The binder covers a patch of helix and loop on a helix-turn-helix transcriptional regulator from Solirubrobacterales, where charged side chains lie beside aromatic and sulfur-containing ones. It is an antibody Fv, with its two chains, VH and VL, each numbered sequentially. Residues without a chain label belong to the target. All structures and binding outcomes here are computed, not measured.

The target sequence, possibly one domain of the protein: MDAKFQLAANLRRLRKERCWSQEMLAHFAGLHPTEVSRLERGLREPRLRTVMQVAAALKVPVQELIAPPEVVPEPEPVG

The starting design: VH: EVQLVESGGGLVQPGGSLRLSCAASGFTLSSNAMTWVRQAPGKGLEWVSVILTSGSTNYADSVKGRFTISRHNSKNTLFLQMNSLRAEDTAVYYCARLGSGAGLDVWGQGTTVTVSS VL: DIQMTQSPSSLSASVGDRVTITCRASQSIFKNLNWYQQKPGKAPKLLIFAAKTLQTGAPSRFSGSGSGTDFTLTISSLQPEDFATYYCQQVNPFMEITFGQGTKLEIK

Folding the sequences together gives this model.
């Protein structure tokens, strides 16, 4: 239901599978690192432009960012 | 102990095929992005291929269409299928794991592929 | 494609010397640069990631600096075990990985 939480989960997954830091994703997307941090915590409703910028950086369609998250087999959970 | 062990190298004629294996222990291979990197005798490091946790892959232009990276999750093993081999493919082949900063933080010992008539 | 150029290609130095090796990217890569050490007959080892973060287990005499296009690896006081070949490495958004051509550090 809430797109900002789906985006947050998908951003973390896609970034981590590439072994990118939040700073790396920010650099590739043309965003400030604090903006990436806020997106991944679900703190604000994203603008469409911001979603398009992160999709372009990750080389994925926007649909993958806003879809319900799949089960993520992460080796190390966030502490 | 985190460890990678390559095998399957050998001598092969031009145009032949070879499959390299990389057995992982101490971590779940499918939960990490994995790479192949090669080094020709007396030369520098050359990236060959990557597979992400999603299964998405990419290849260096020099091997695209000839090499296929894959993994077998239940065997915790990474593979490189090499077809249409050429003399310039002669190298030590390393598998490696991507870690922080997309740095290759775990490497195998390498396996040698020699392509010669 | 991003090209990585290391300088010098080789150098000779004495134990105790301060050594610097540089890496230049053909376009900005921010801090997305990693350094490796490789001894003959061995696999490379990751020394530094994200331009300046020392990898666990790497000696503290190694340090990295730089951002954008120009990066430096410094060995503050060269030890006998530091004679090796050093590589820089970057990754682009397509997950294509590029290494520099290497810098061979030899005993003087």
């Amino acid at each position: 239901m809430d797109a900002k939480f789906q985006l947050a989960a998908n951003l973390r997954r896609l970034r981590k599978e590439r072994c990118w830091s939040q700073e790396m994703l920010a650099h590739f997307a043309g965003l400030h690192p604090t903006e990436v941090s806020r997106l991944e915590r679900g703190l604000r409703e994203p603008r469409l432009r911001t979603v398009m910028q992160v999709a372009a950086a990750l080389k994925v369609p926007v649909q993958e960012l806003i879809a319900p998250p799949e089960v993520v087999p992460e080796p190390e959970p966030v502490g | 102990e985190v460890q990678l062990v390559e095998s399957g190298g050998g001598l092969v004629q031009p145009g032949g095929s070879l499959r390299l294996s990389c057995a992982a222990s101490g971590f779940t291979l499918s939960s990490n992005a994995m790479t192949w990197v090669r080094q020709a005798p007396g030369k520098g490091l050359e990236w060959v291929s990557v597979i992400l946790t999603s299964g998405s892959t990419n290849y260096a232009d020099s091997v695209k269409g000839r090499f296929t990276i894959s993994r077998h999750n239940s065997k915790n093993t990474l593979f490189l299928q090499m077809n249409s081999l050429r003399a310039e493919d002669t190298a030590v082949y390393y598998c490696a794991r991507l870690g922080s900063g997309a740095g290759l933080d775990v490497w195998g010992q390498g396996t040698t592929v020699t392509v010669s008539s | 494609d991003i090209q990585m150029t290391q300088s010098p290609s080789s150098l000779s130095a004495s134990v105790g010397d301060r050594v610097t090796i540089t890496c230049r990217a053909s376009q900005s890569i921010f801090k997305n640069l990693n350094w490796y050490q490789q001894k003959p007959g061995k696999a490379p080892k990751l020394l530094i990631f994200a331009a300046k973060t020392l990898q666990t287990g790497a000696p503290s005499r190694f340090s990295g600096s730089g951002s954008g296009t120009d990066f430096t690896l410094t060995i503050s006081s060269l030890q006998p075990e530091d004679f090796a070949t050093y590589y820089c490495q970057q990754v682009n958004p397509f997950m294509e990985i590029t290494f520099g051509q290497g810098t061979k550090l030899e005993i003087k």

In the starting model, VH CDR-H2 meets E17 and R18, while CDR-H3 lies against the loop residue C19, with a backbone hydrogen bond from VH A102. VL CDR-L1 covers E23, M24 and H27, and CDR-L3 reaches R18, W20, F28 and K59. Each variant is built on the working design, the best so far, and compared with it.

The first variant is VH L52->I + VH G99->K + VL F30->Y. VH L52 packs against E17 and R18, VH G99 grazes C19, and VL F30 rests on E23 and H27. With these mutations, predicted affinity falls sharply. The variant finds no reliable placement on the target. Three CDRs change at once, so the loss cannot be assigned to the shifted branch, the added charge or the new hydroxyl.

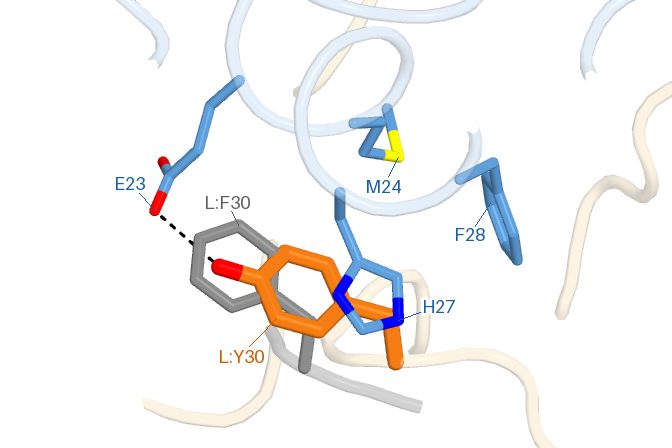
VL F30->Y near E23, M24, H27 and F28, with the old side chain in gray, the new one in orange and target residues in blue. Here and below, any dashes link polar atoms that lie close in one sampled model; the text follows the consensus of the predictions, so the two can differ.

VH S31->T adds a methyl group to a CDR-H1 serine that touches P75, near the target's C-terminus. The modelled interface is likely about as good as the working design's. The threonine holds no consistent contact, which suggests that the touch on P75 contributes little. The serine stays.

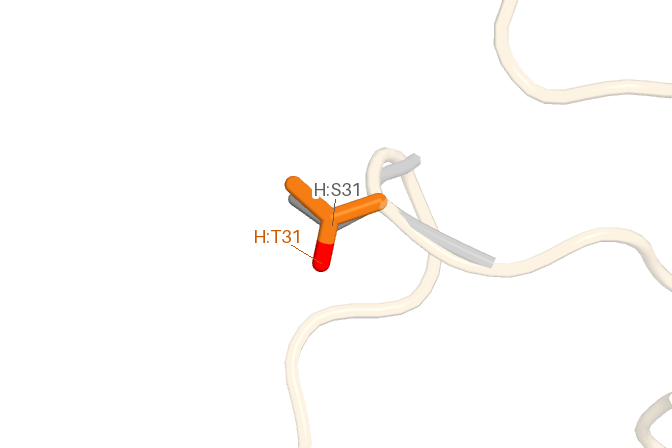
VH S31->T, with the old binder laid onto the new pose and no target residue close enough to draw.

VH S100->E puts an acid in CDR-H3, where the serine only brushes C19. Think of it as neutral for predicted binding. The glutamate brushes C19 just as lightly, apparently finding neither a charged partner nor an obstacle. The working design is unchanged.

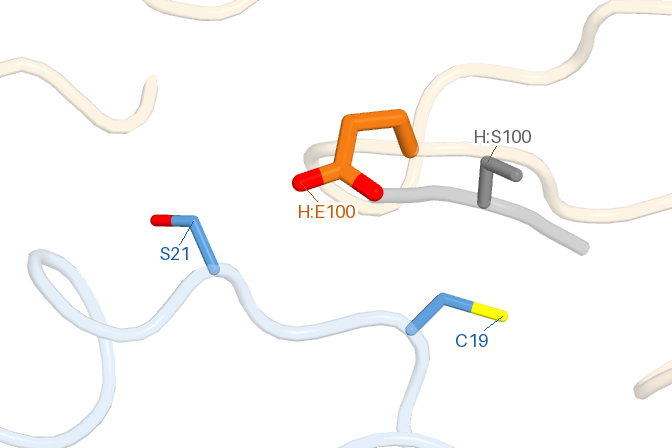
VH S100->E beside C19 and S21.

VH G99->N gives an amide side chain to the glycine at the edge of C19. In predicted binding against the working design, the advantage goes to the working design. The variant cannot be positioned with confidence. Asparagine may be too bulky here, or may disturb the stretch of CDR-H3 that presents its backbone to C19.

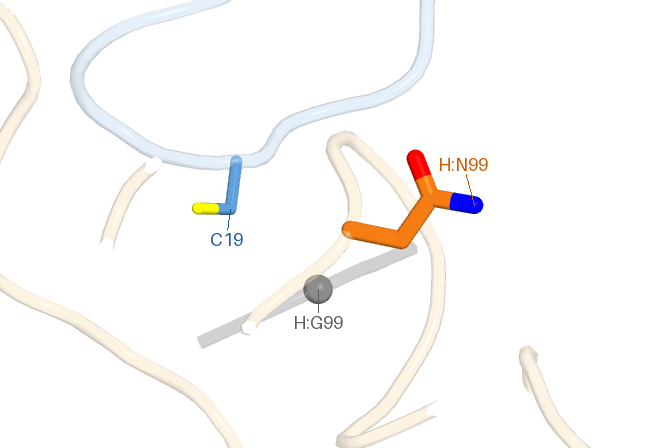
VH G99->N beside C19.

VH S31->N replaces the serine on P75 with a larger polar residue. Predicted affinity holds steady, and the mutation is not kept. Asparagine retains the P75 contact that threonine loses, yet both fare about the same, so this position seems peripheral.

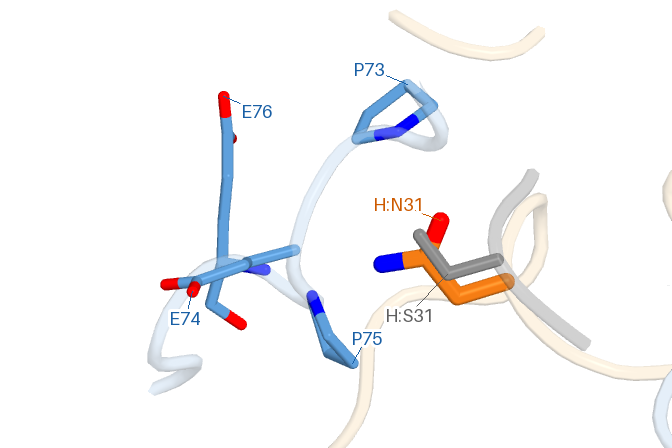
VH S31->N alongside P73, E74, P75 and E76.

VH L98->K exchanges the CDR-H3 leucine packed against C19 for a long, positively charged side chain. The computed interface is likely worse than the working design's. No dependable pose emerges. Cysteine is a fairly nonpolar partner, and lysine plausibly covers it less well while bringing a charge close to R18.

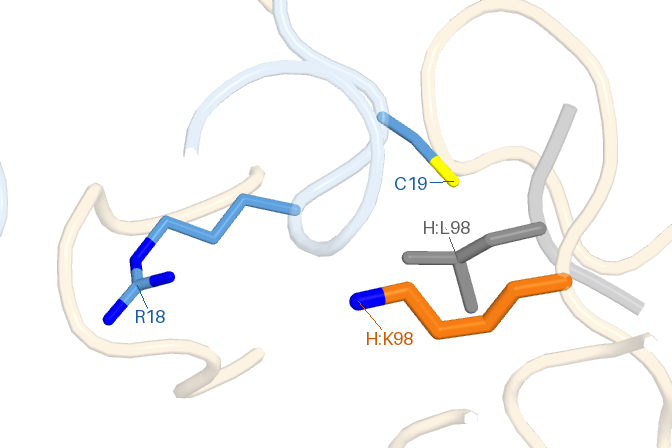
VH L98->K near R18 and C19.

VH L98->I alters the same leucine on C19, this time by moving its branch point. Consider it a neutral change for expected binding. Isoleucine still packs against C19, though VH L52 loses its contact with R18. Taken with the lysine result, this suggests that nonpolar character matters more here than exact shape. Leucine remains in place.

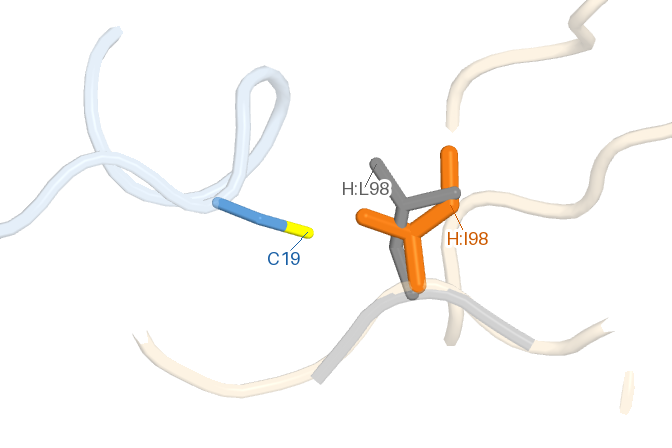
VH L98->I at C19, with the old binder laid onto the new pose.

Next comes VH L52->F + VL K31->R + VL N32->L. VH L52 lies on E17 and R18, VL K31 skims E23, and VL N32 sits against M24. Between this variant and the working design, predicted binding favors the working design. The model settles on no trustworthy arrangement. A ring could crowd E17 and R18, or the loss of the asparagine's amide could unsettle CDR-L1, but the mutations are not tested separately.

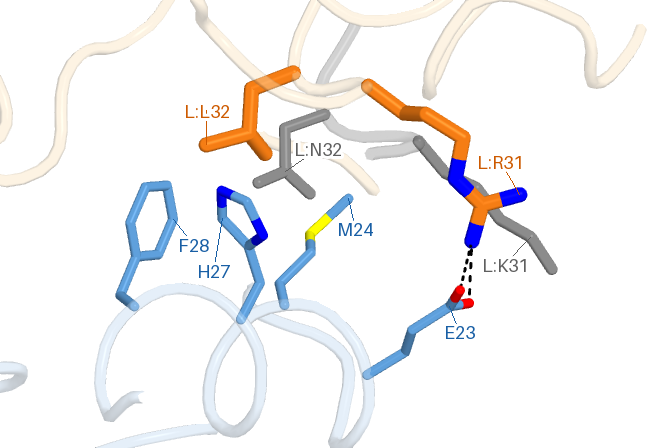
VL N32->L and VL K31->R near E23, M24, H27 and F28.

VL F30->S swaps the CDR-L1 ring lying across E23 and H27 for a small hydroxyl side chain. Through this mutation, predicted affinity rises greatly, and the variant becomes the working design. Serine keeps the contact with H27 and gives up E23, while VL S28 gains a hydrogen bond to H27 involving the backbone. A likely reading is that the ring suits this polar helix face poorly and holds the loop away, whereas serine lets it settle.

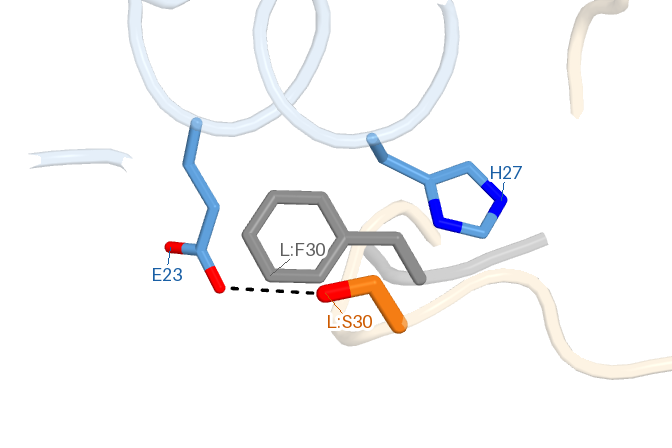
VL F30->S beside E23 and H27.

VL F94->N replaces the CDR-L3 phenylalanine that leans on K59 with a smaller, polar residue. The predicted interface is likely on a par with the working design's. Asparagine makes only a glancing contact with K59, so a ring against the lysine's hydrocarbon stem appears dispensable. The mutation is not carried forward.

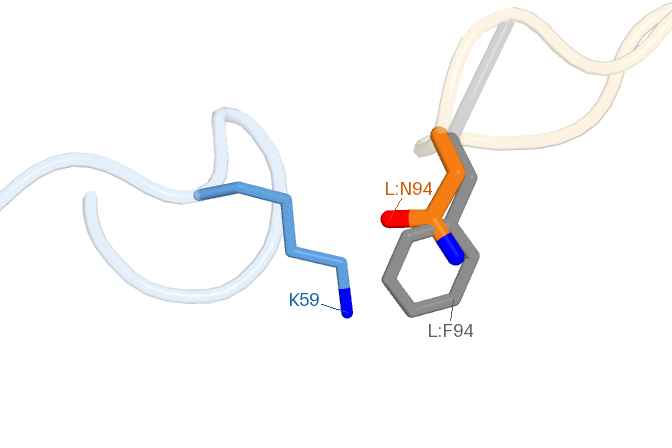
VL F94->N beside K59.

VH G101->F + VL V91->E + VL M95->F changes both third CDRs. VH G101 lightly touches C19 and M24, VL V91 just reaches W20, M24 and F28, and VL M95 packs against R18 and W20. Think of the combination as a large downgrade to predicted binding. No reliable complex is modelled. Two added rings may overfill the center of the interface, and an acid facing three hydrophobic residues could be costly to bury, though the share of each is unknown.

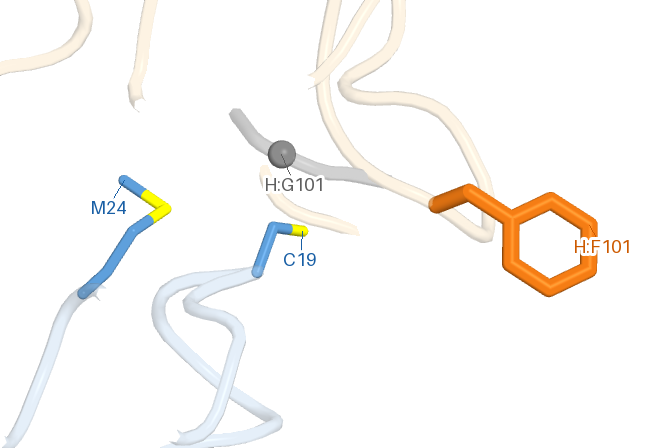
VH G101->F near C19 and M24, with the variant laid onto the earlier design's pose.

In VH G101->R + VL K31->I + VL P93->G, the outgoing residues are the glycine next to C19 and M24, the lysine at the fringe of E23, and a proline packed on F28. Predicted binding gives the working design a wide advantage. VH R101 reaches S21 and M24, VL I31 has no stable partner, and VL G93 only skirts W20, F28, A57 and K59. The arginine's new contacts do not rescue the variant. Its bulk may strain CDR-H3, and removing the proline may both loosen CDR-L3 and uncover F28.

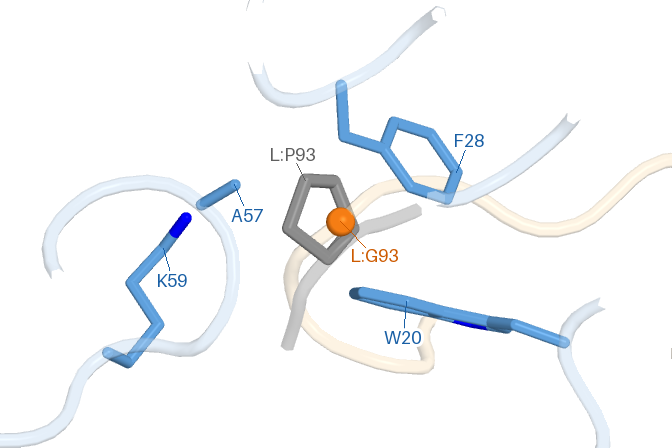
VL P93->G among W20, F28, A57 and K59.

VH G99->S places a small polar side chain on the glycine that grazes C19. Predicted affinity rises, and this variant becomes the working design. The serine itself hardly touches C19, but VH G101 now forms a backbone-to-backbone hydrogen bond with it. Serine may steady the loop in a shape that permits this bond. Size probably matters, since asparagine, and lysine in combination, fare worse than glycine in the earlier background.

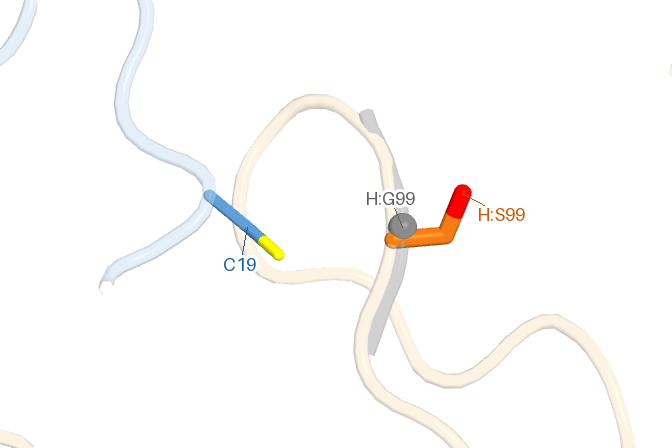
VH G99->S beside C19.

VH S56->R + VH S100->E + VL I97->L changes three residues that have little to do with the target so far. VH S56, in CDR-H2, and VL I97 have no lasting contact, and VH S100 brushes C19. The modelled interface is likely better than the working design's, and all three mutations are carried forward.

VH R56 forms a salt bridge with E64, although it also approaches the like charge of R18. VH E100 still only brushes C19, and VL L97 stays clear of the target. The salt bridge is the most plausible source of the gain, especially as VH S100->E alone is neutral on the starting design, but no variant isolates it.

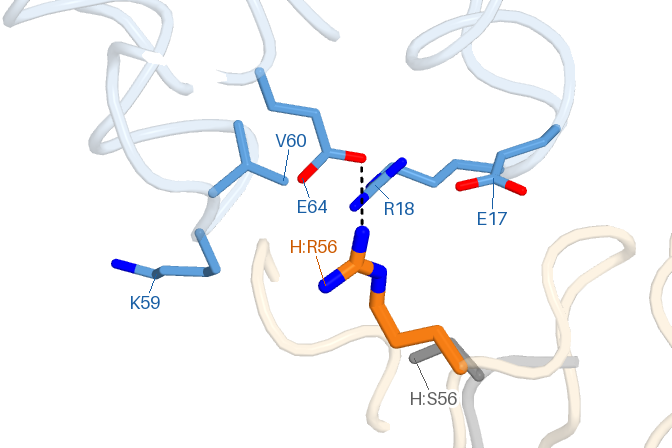
VH S56->R among E17, R18, K59, V60 and E64.

VH G101->H puts an imidazole ring on the glycine whose backbone now bonds to C19. Count it as a major downgrade to expected binding. The variant has no well-defined pose. This single mutation agrees with the combinations containing phenylalanine or arginine here. Glycine probably allows a close approach to C19, or a backbone turn, that large residues cannot match.

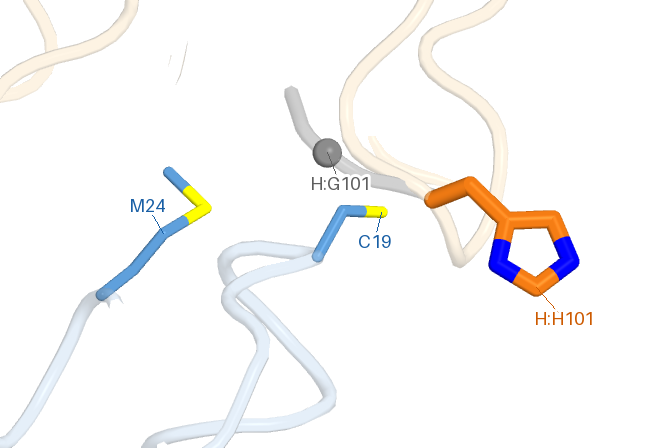
VH G101->H near C19 and M24, with the variant laid onto the earlier design's pose.

VL F94->N is tried again in the current background, where the phenylalanine still rests on K59. Against the working design, predicted binding is a tie. This time asparagine does pack against K59. The outcome is alike with a faint contact or a fuller one, suggesting a tolerant position, and phenylalanine stays.

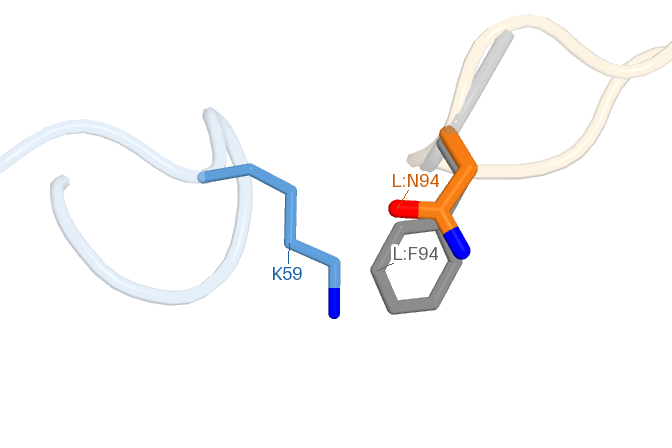
VL F94->N next to K59 in the updated background.

VH L52->Y + VH T53->V + VL N32->R changes the leucine on E17 and R18, the threonine hydrogen-bonded to E17, and the asparagine against M24. With this set, predicted affinity drops steeply. No convincing pose is found. Valine lacks the hydroxyl that can bond to E17, and tyrosine and arginine both add bulk at existing contacts. Any of these could contribute.

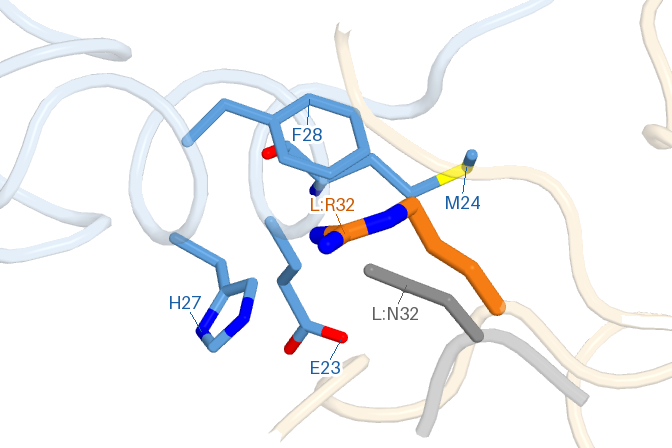
VL N32->R near E23, M24, H27 and F28, with the variant laid onto the earlier design's pose.

The best design overall carries VH S56->R + VH G99->S + VH S100->E + VL F30->S + VL I97->L. Its predicted binding is far better than that of the starting design, and its interface is modelled with confidence.

The final design: VH: EVQLVESGGGLVQPGGSLRLSCAASGFTLSSNAMTWVRQAPGKGLEWVSVILTSGRTNYADSVKGRFTISRHNSKNTLFLQMNSLRAEDTAVYYCARLSEGAGLDVWGQGTTVTVSS VL: DIQMTQSPSSLSASVGDRVTITCRASQSISKNLNWYQQKPGKAPKLLIFAAKTLQTGAPSRFSGSGSGTDFTLTISSLQPEDFATYYCQQVNPFMELTFGQGTKLEIK

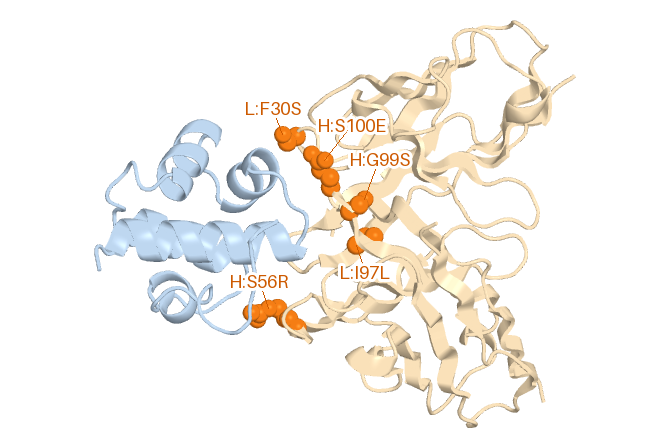
The whole final complex, with the target in pale blue, the binder in pale orange and side chains that differ from the start as orange spheres.

For this target, the predictions favor a compact CDR-H3 that pairs its backbone with C19 through VH G101 and VH A102. That goes with glycine at VH 101, a small serine at VH 99, and a nonpolar leucine or isoleucine at VH 98. On the helix bearing H27, they favor serine over phenylalanine at VL 30, which is the largest modelled gain and comes with a hydrogen bond from VL S28.

In CDR-H2, the favored model has the hydroxyl residues VH T53 and VH S54 bonding to E17, VH L52 covering E17 and R18, and VH R56 reaching E64. In the light chain, VL N32 meets M24, VL P93 meets F28, and VL M95 lies on R18 and W20. These are reasonable to retain, though the evidence for them comes only from contacts and combined mutations. VH 31, VH 100 and VL 94 tolerate the single substitutions tried. The predictions argue most clearly against a large side chain at VH 101, asparagine at VH 99 and lysine at VH 98, all in the loop that meets C19.